Student: What surface does this nanobody cover on the Streptomyces anti-sigma factor antagonist?

Target: MLQSGQQDCAFGAFGAIDITSSLEDGIPAPRLRIVGDCVVVELTGEIDILTFHQLSPILNSVAAGPYRVVVVDLTGTTFFDCSGLRLLERAAERAREHDGRVTVVCRHRLTLRLISLAGLTGLLAPAWTVGEAVRRDRQLPG

Starting nanobody: QVQLVETGGGLVQPGGSLRLSCTASGFTIKYFNMTWYRQAPGKQRELVAVISTDGSTTNYTDSVRGRFTISRDNTKNMVYLQMNSLKPEDTAVYYCNVFGSNSWGQGTQVTVSS

A model of the two together, with the target as the first chain:
Amino acid sequence: MLQSGQQDCAFGAFGAIDITSSLEDGIPAPRLRIVGDCVVVELTGEIDILTFHQLSPILNSVAAGPYRVVVVDLTGTTFFDCSGLRLLERAAERAREHDGRVTVVCRHRLTLRLISLAGLTGLLAPAWTVGEAVRRDRQLPG
Amino acid sequence: QVQLVETGGGLVQPGGSLRLSCTASGFTIKYFNMTWYRQAPGKQRELVAVISTDGSTTNYTDSVRGRFTISRDNTKNMVYLQMNSLKPEDTAVYYCNVFGSNSWGQGTQVTVSS
């Protein structure tokens, strides 16, 4: 008991996953980390049509992976438009094909309004913090 | 769908070597840190080795450090564990997994006879 918990702590640094392949010049790579049964994908910078082409394969591959819930953390983004919504919607569709789901962490007033106006609040279930998103998923059936 | 299949186990004498293989299907491993665990009879499953997405960083539990080497081939969607200088206490079922996942395959039995 105590020994297995200590070993898990010693390897905890591998809960943070750095995408080592550079995206095209100037586009920040997303950062991934494991929190409970969830994988958290931290996006930064501007999320627009240029970044959509670079990020969509990554998010789709993560959504098709072994984690039941993908949490997309938008806290570090500085711009988010309709291409960002499409990015999230496609990832959510891929997750559903694998019996998973996508949730969003966001505090940006304009981005939350965009999600609401697009009718995606139910699909993306925005949360204020990663902790809230992870706790909310534990309370859901299934 | 998502599946990890471990192969390469067997019976070996102390001091011998084995190479375990793990084939992933239904997803690509390239965006995930990968692990090997083992479970001896009557004991809890323990983490043995971990490898980063590109293979540049690895870590091992103390009892296997210097004897076991984890590696990966992202183009083949495979993970490996080279086990050298095997000891009877290495006898266990070995499992490959994605770091932090609770979804387990059948594993592969390694038996080191004394």

Tutor: It covers a largely nonpolar patch, including the target's helical Phe11, Phe14, Ile58 and Val62 and a loop carrying Pro66 and Tyr67. Numbering is sequential along each chain. All structures and binding outcomes here are computed, not measured.

Student: With threonine 58 to serine in CDR2, does the nanobody hold on as well as before?

Tutor: Yes, about as well, by prediction. Either side chain only grazes the target's Phe14, so the lost methyl group seems unimportant. The starting design remains the parent.

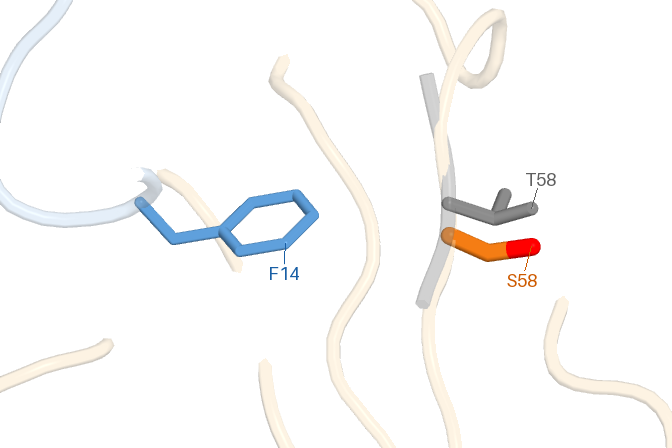
Threonine 58 to serine near target Phe14, with the old side chain gray, the new one orange and target residues blue. In every panel, a dashed line is a polar contact in that particular model; some don't hold up in repeat predictions, and the text doesn't count them.

Student: Is binding lower or higher after valine 98 to alanine in CDR3?

Tutor: Much higher, as modelled. Alanine keeps valine's contacts with the target's Pro66 and Tyr67. The binder's Phe32 now reaches target Gly65, while its Ser101 hydrogen-bonds to the Pro66 backbone and rests against Tyr67. The smaller side chain probably lets the loops settle closer. This becomes the parent.

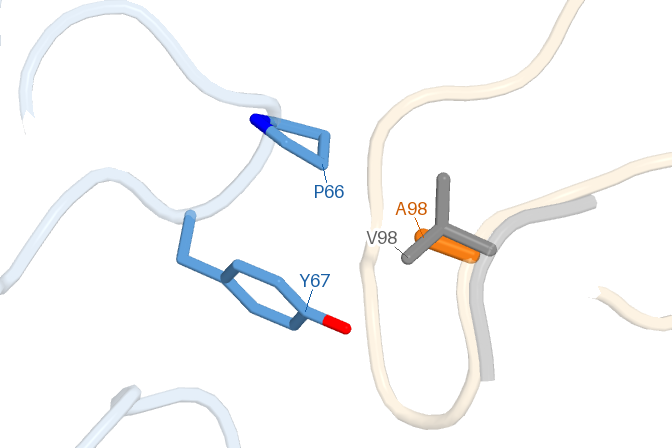
Valine 98 to alanine beside target Pro66 and Tyr67.

Student: I only have budget for improvements. Does phenylalanine 32 to tryptophan in CDR1, with valine 50 to threonine in CDR2, qualify?

Tutor: It doesn't; predicted binding drops sharply, and no reliable complex emerges. In the parent, Phe32 lies against the target's Val62 and Pro66 loop, and Val50 against its Phe11 and Phe14. Extra bulk or a hydroxyl could disturb these nonpolar contacts.

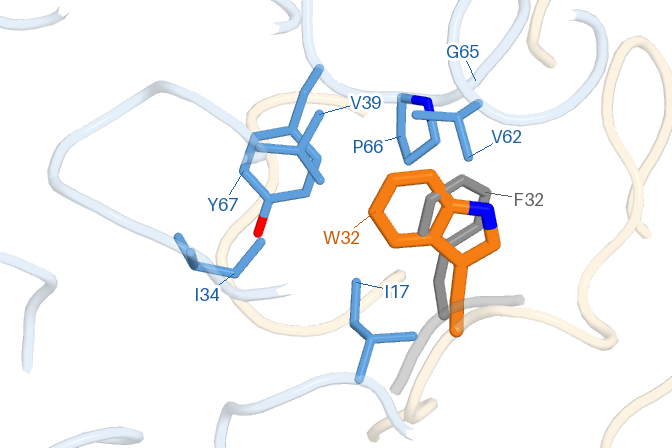
Phenylalanine 32 to tryptophan among target Val62, Gly65, Pro66 and Tyr67.

Student: Briefly: tyrosine 31 to tryptophan in CDR1, plus isoleucine 51 to tryptophan in CDR2, and binding?

Tutor: They are predicted to impair it severely, leaving the placement uncertain. The binder's Tyr31 nestles against target Ile19, Ile58 and Ser61, while its Ile51 merely brushes target Phe14. Either tryptophan might be too large.

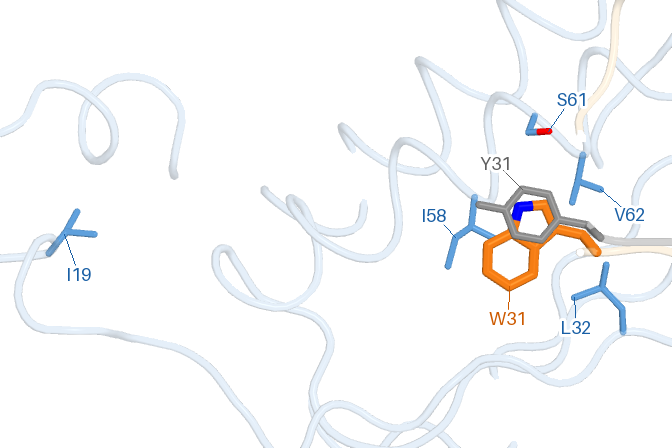
Tyrosine 31 to tryptophan near target Ile19, Ile58 and Ser61.

Student: Do glycine 26 to arginine and phenylalanine 27 to tyrosine in CDR1, with threonine 58 to alanine, improve recognition?

Tutor: No, computed recognition is far worse, with no dependable binding position. The parent's Phe27 covers target Gly65 and Pro66, while its Gly26 and Thr58 are peripheral. Added bulk and polarity in CDR1 may fit poorly, but no single swap can be blamed.

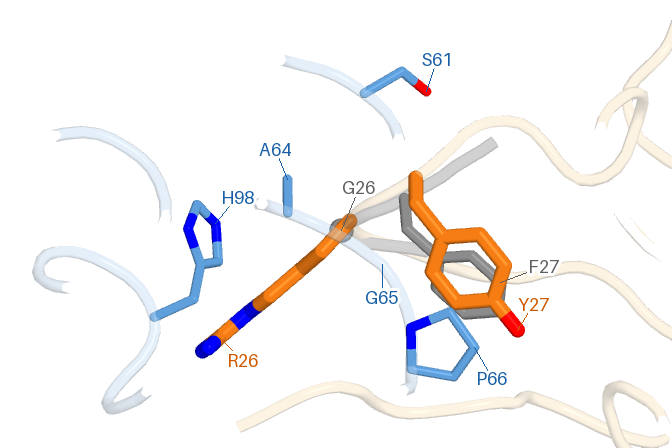
Glycine 26 to arginine and phenylalanine 27 to tyrosine near target Ala64, Gly65, Pro66 and His98.

Student: Is binding preserved with tyrosine 31 to aspartate alone?

Tutor: No, it's greatly reduced in the prediction, and the nanobody finds no convincing seat. A short, charged side chain presumably cannot replace a ring lying against the target's Ile19 and Ile58.

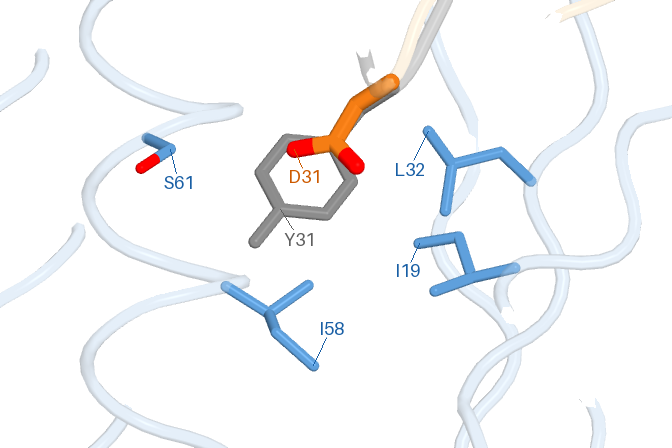
Tyrosine 31 to aspartate, laid onto the parent's pose, near target Ile19, Leu32, Ile58 and Ser61.

Student: With tyrosine 31 to proline and isoleucine 51 to lysine, does it hold on as well?

Tutor: No, its predicted hold is far weaker, and the arrangement is unresolved. Proline removes that same ring and constrains the backbone, while lysine puts charge at a position that probably supports the nanobody's core. Either could hurt.

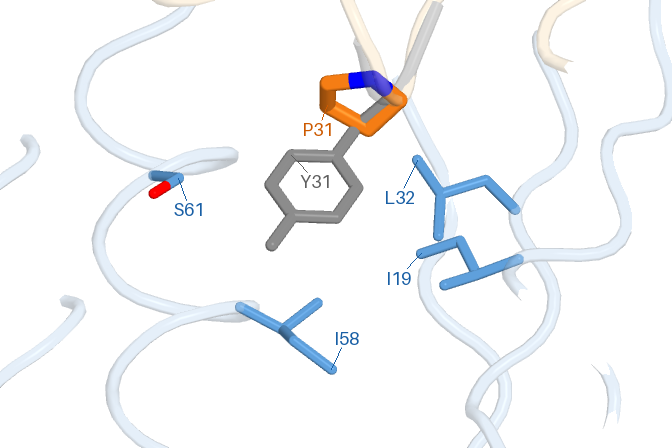
Tyrosine 31 to proline, laid onto the parent's pose, near target Ile19, Ile58 and Ser61.

Student: Is binding lower or higher after asparagine 59 to glutamine in CDR2 and serine 103 to arginine in CDR3?

Tutor: Higher, the modelling says. Gln59 gives up asparagine's hydrogen bond to the target's Ala10 backbone but packs against Ala10, Phe11 and Phe14. Where serine only skimmed target Pro66, Arg103 hydrogen-bonds to the backbones of Pro66 and His98, and the binder's Asn102 gains a bond to target Arg68. These gains may outweigh having Arg103 near Arg68's like charge, though neither swap is isolated. Both enter the parent.

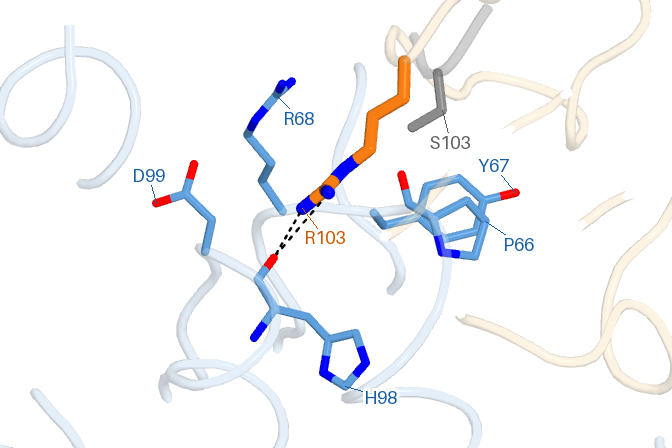
Serine 103 to arginine beside target Pro66, Arg68 and His98.

Student: On my budget, do serine 52 to asparagine and threonine 57 to isoleucine in CDR2, with phenylalanine 99 to leucine in CDR3, qualify?

Tutor: They don't; expected binding falls steeply. Asn52 and Ile57 both touch the target's Phe14. Leu99 still meets target Phe11 and Phe14 but loses the ring's contact with Gly15, and the binder's Asn102 loses its bond to target Arg68. Leucine may underfill the site, although the swaps' effects can't be separated.

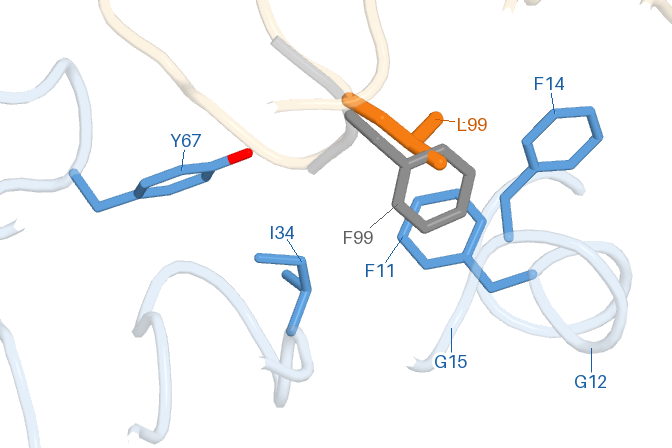
Phenylalanine 99 to leucine among target Phe11, Phe14, Gly15 and Tyr67.

Student: Briefly: threonine 28 to serine in CDR1, with alanine 98 to leucine and serine 101 to leucine in CDR3?

Tutor: Predicted binding is badly impaired, with no trustworthy fit. The parent's Thr28 hardly meets the target, but Ala98 and Ser101 sit against target Pro66 and Tyr67. Leucines could crowd that loop, consistent with alanine outperforming valine.

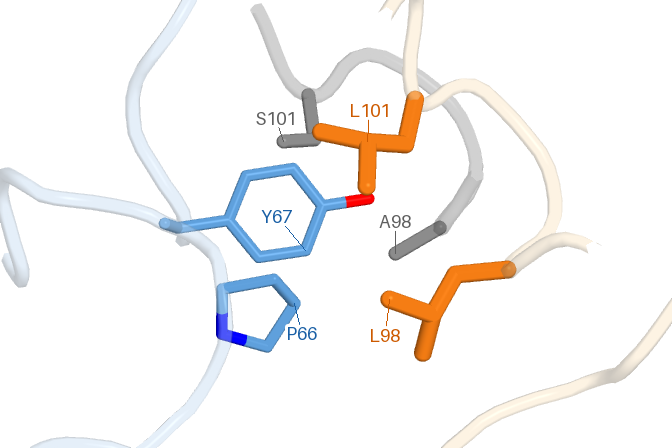
Alanine 98 to leucine and serine 101 to leucine beside target Pro66 and Tyr67.

Student: Do glycine 26 to proline, threonine 53 to valine in CDR2 and phenylalanine 99 to tyrosine improve recognition?

Tutor: Yes, modelled recognition improves. Tyr99 keeps the ring's contacts and adds a hydrogen bond to the target's Phe11 backbone. Pro26 rests on target His98, which glycine only grazed, while Val53 remains marginal. The binder's Tyr31 also reaches target Ser22, and its Asn33 bonds to the target's Ala16 backbone. The new hydroxyl plausibly helps, but credit belongs to the set, which joins the parent.

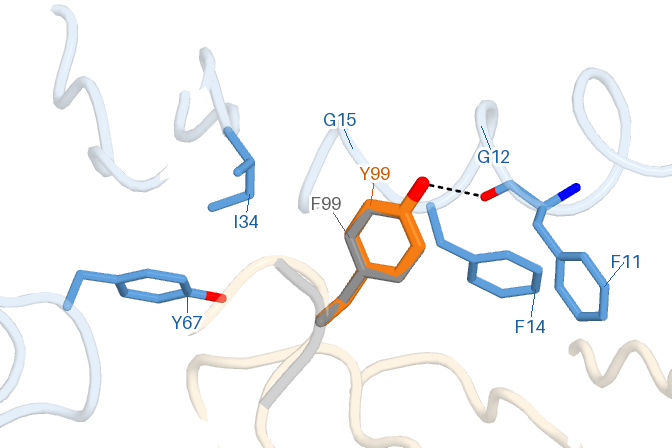
Phenylalanine 99 to tyrosine among target Phe11, Phe14, Gly15 and Tyr67.

Student: Is binding preserved with threonine 57 to histidine, tyrosine 99 to lysine and arginine 103 to glycine?

Tutor: No, the prediction shows a large loss and no credible docking. Histidine alters a contact with target Phe14, lysine brings charge to an aromatic site, and glycine removes arginine's reach toward target Pro66 and His98. Any could contribute.

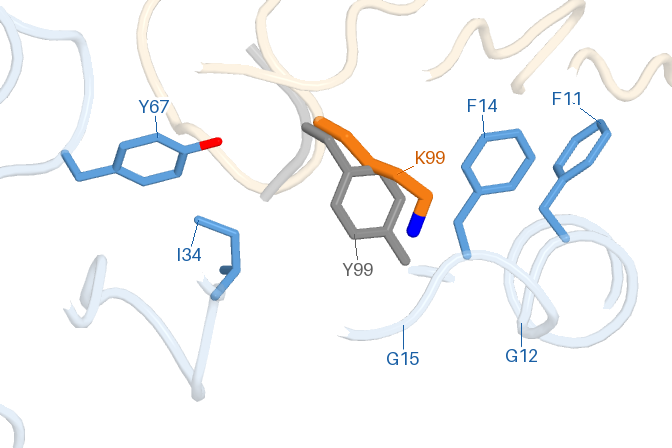
Tyrosine 99 to lysine near target Phe11, Phe14 and Tyr67.

Student: With phenylalanine 27 to leucine and aspartate 54 to asparagine in CDR2, does it hold on as well?

Tutor: No, it's predicted to hold less well. Leu27 keeps target Gly65 and Pro66 and adds His98, while Asn54 loses aspartate's contact with target Ser21. The binder's Ser101 stops packing against target Pro66, but other contacts appear, so the cause is unclear.

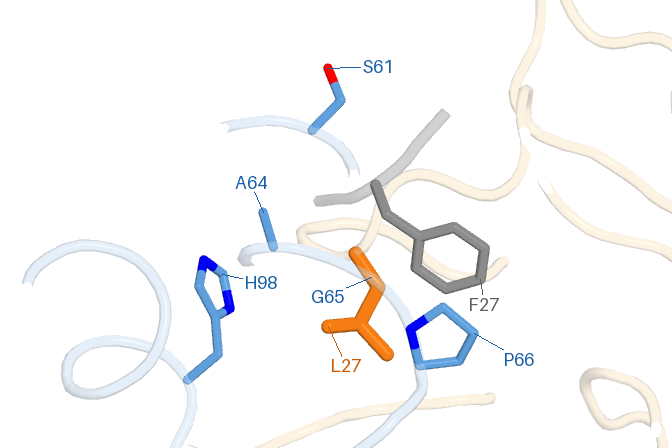
Phenylalanine 27 to leucine beside target Gly65, Pro66 and His98.

Student: Is binding lower or higher after lysine 30 to methionine in CDR1 and tyrosine 99 to glutamine?

Tutor: Much lower, as computed. Met30 loses lysine's contact with the target's Ser22. Gln99 keeps target Phe14 and the backbone bond to Tyr67 but lets go of Phe11 and Gly15. The binder's Asn33 also loses its bonds to the target backbone. This again suggests a need for the ring, though methionine may share the blame.

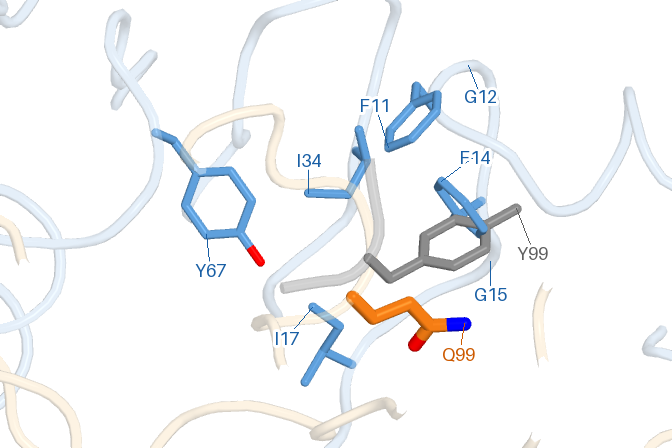
Tyrosine 99 to glutamine among target Phe11, Phe14, Gly15 and Tyr67.

Student: Does tyrosine 31 to glutamate qualify as an improvement?

Tutor: It doesn't; predicted binding goes down. Glu31 only brushes target Ile19 and Ser61 and loses tyrosine's contacts with Ser22 and Ile58. As with aspartate, charge seems a poor substitute for the ring. The parent stays.

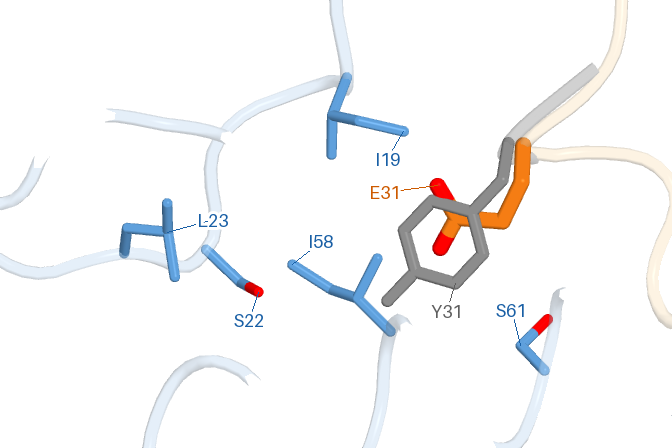
Tyrosine 31 to glutamate near target Ile19, Ser22, Ile58 and Ser61.

Student: Which design is best overall?

Tutor: The parent carrying Pro26, Val53, Gln59, Ala98, Tyr99 and Arg103. It has a confidently modelled interface and is predicted to bind far better than the start.

Final nanobody: QVQLVETGGGLVQPGGSLRLSCTASPFTIKYFNMTWYRQAPGKQRELVAVISVDGSTTQYTDSVRGRFTISRDNTKNMVYLQMNSLKPEDTAVYYCNAYGSNRWGQGTQVTVSS

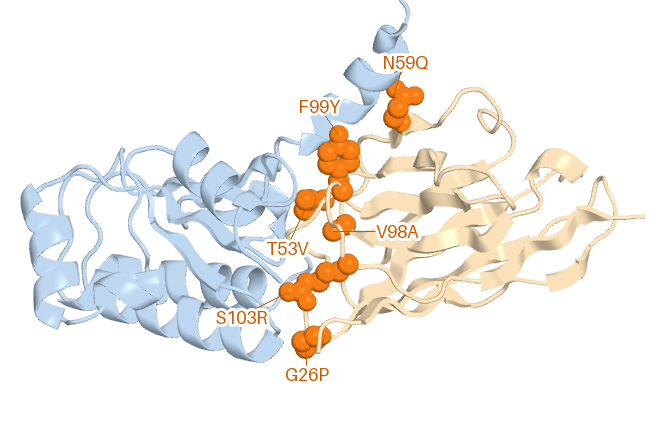
The final complex, with the target pale blue, the binder pale orange and side chains differing from the start as orange spheres.

Student: What does this target want from a binder?

Tutor: The predictions favor aromatic rings on its nonpolar patches: binder Tyr31 against target Ile19 and Ile58, Phe32 against Val62 and Tyr67, and Tyr99 against Phe11 and Phe14. Beside the target's Pro66 loop, they favor a small residue at binder position 98, with Ser101 and Arg103 bonding to exposed backbone.

They disfavor acidic residues at binder position 31. Less certainly, since those swaps came in groups, they argue against tryptophan at 31 or 32, bulk at 98 or 101, and losing the ring at 99.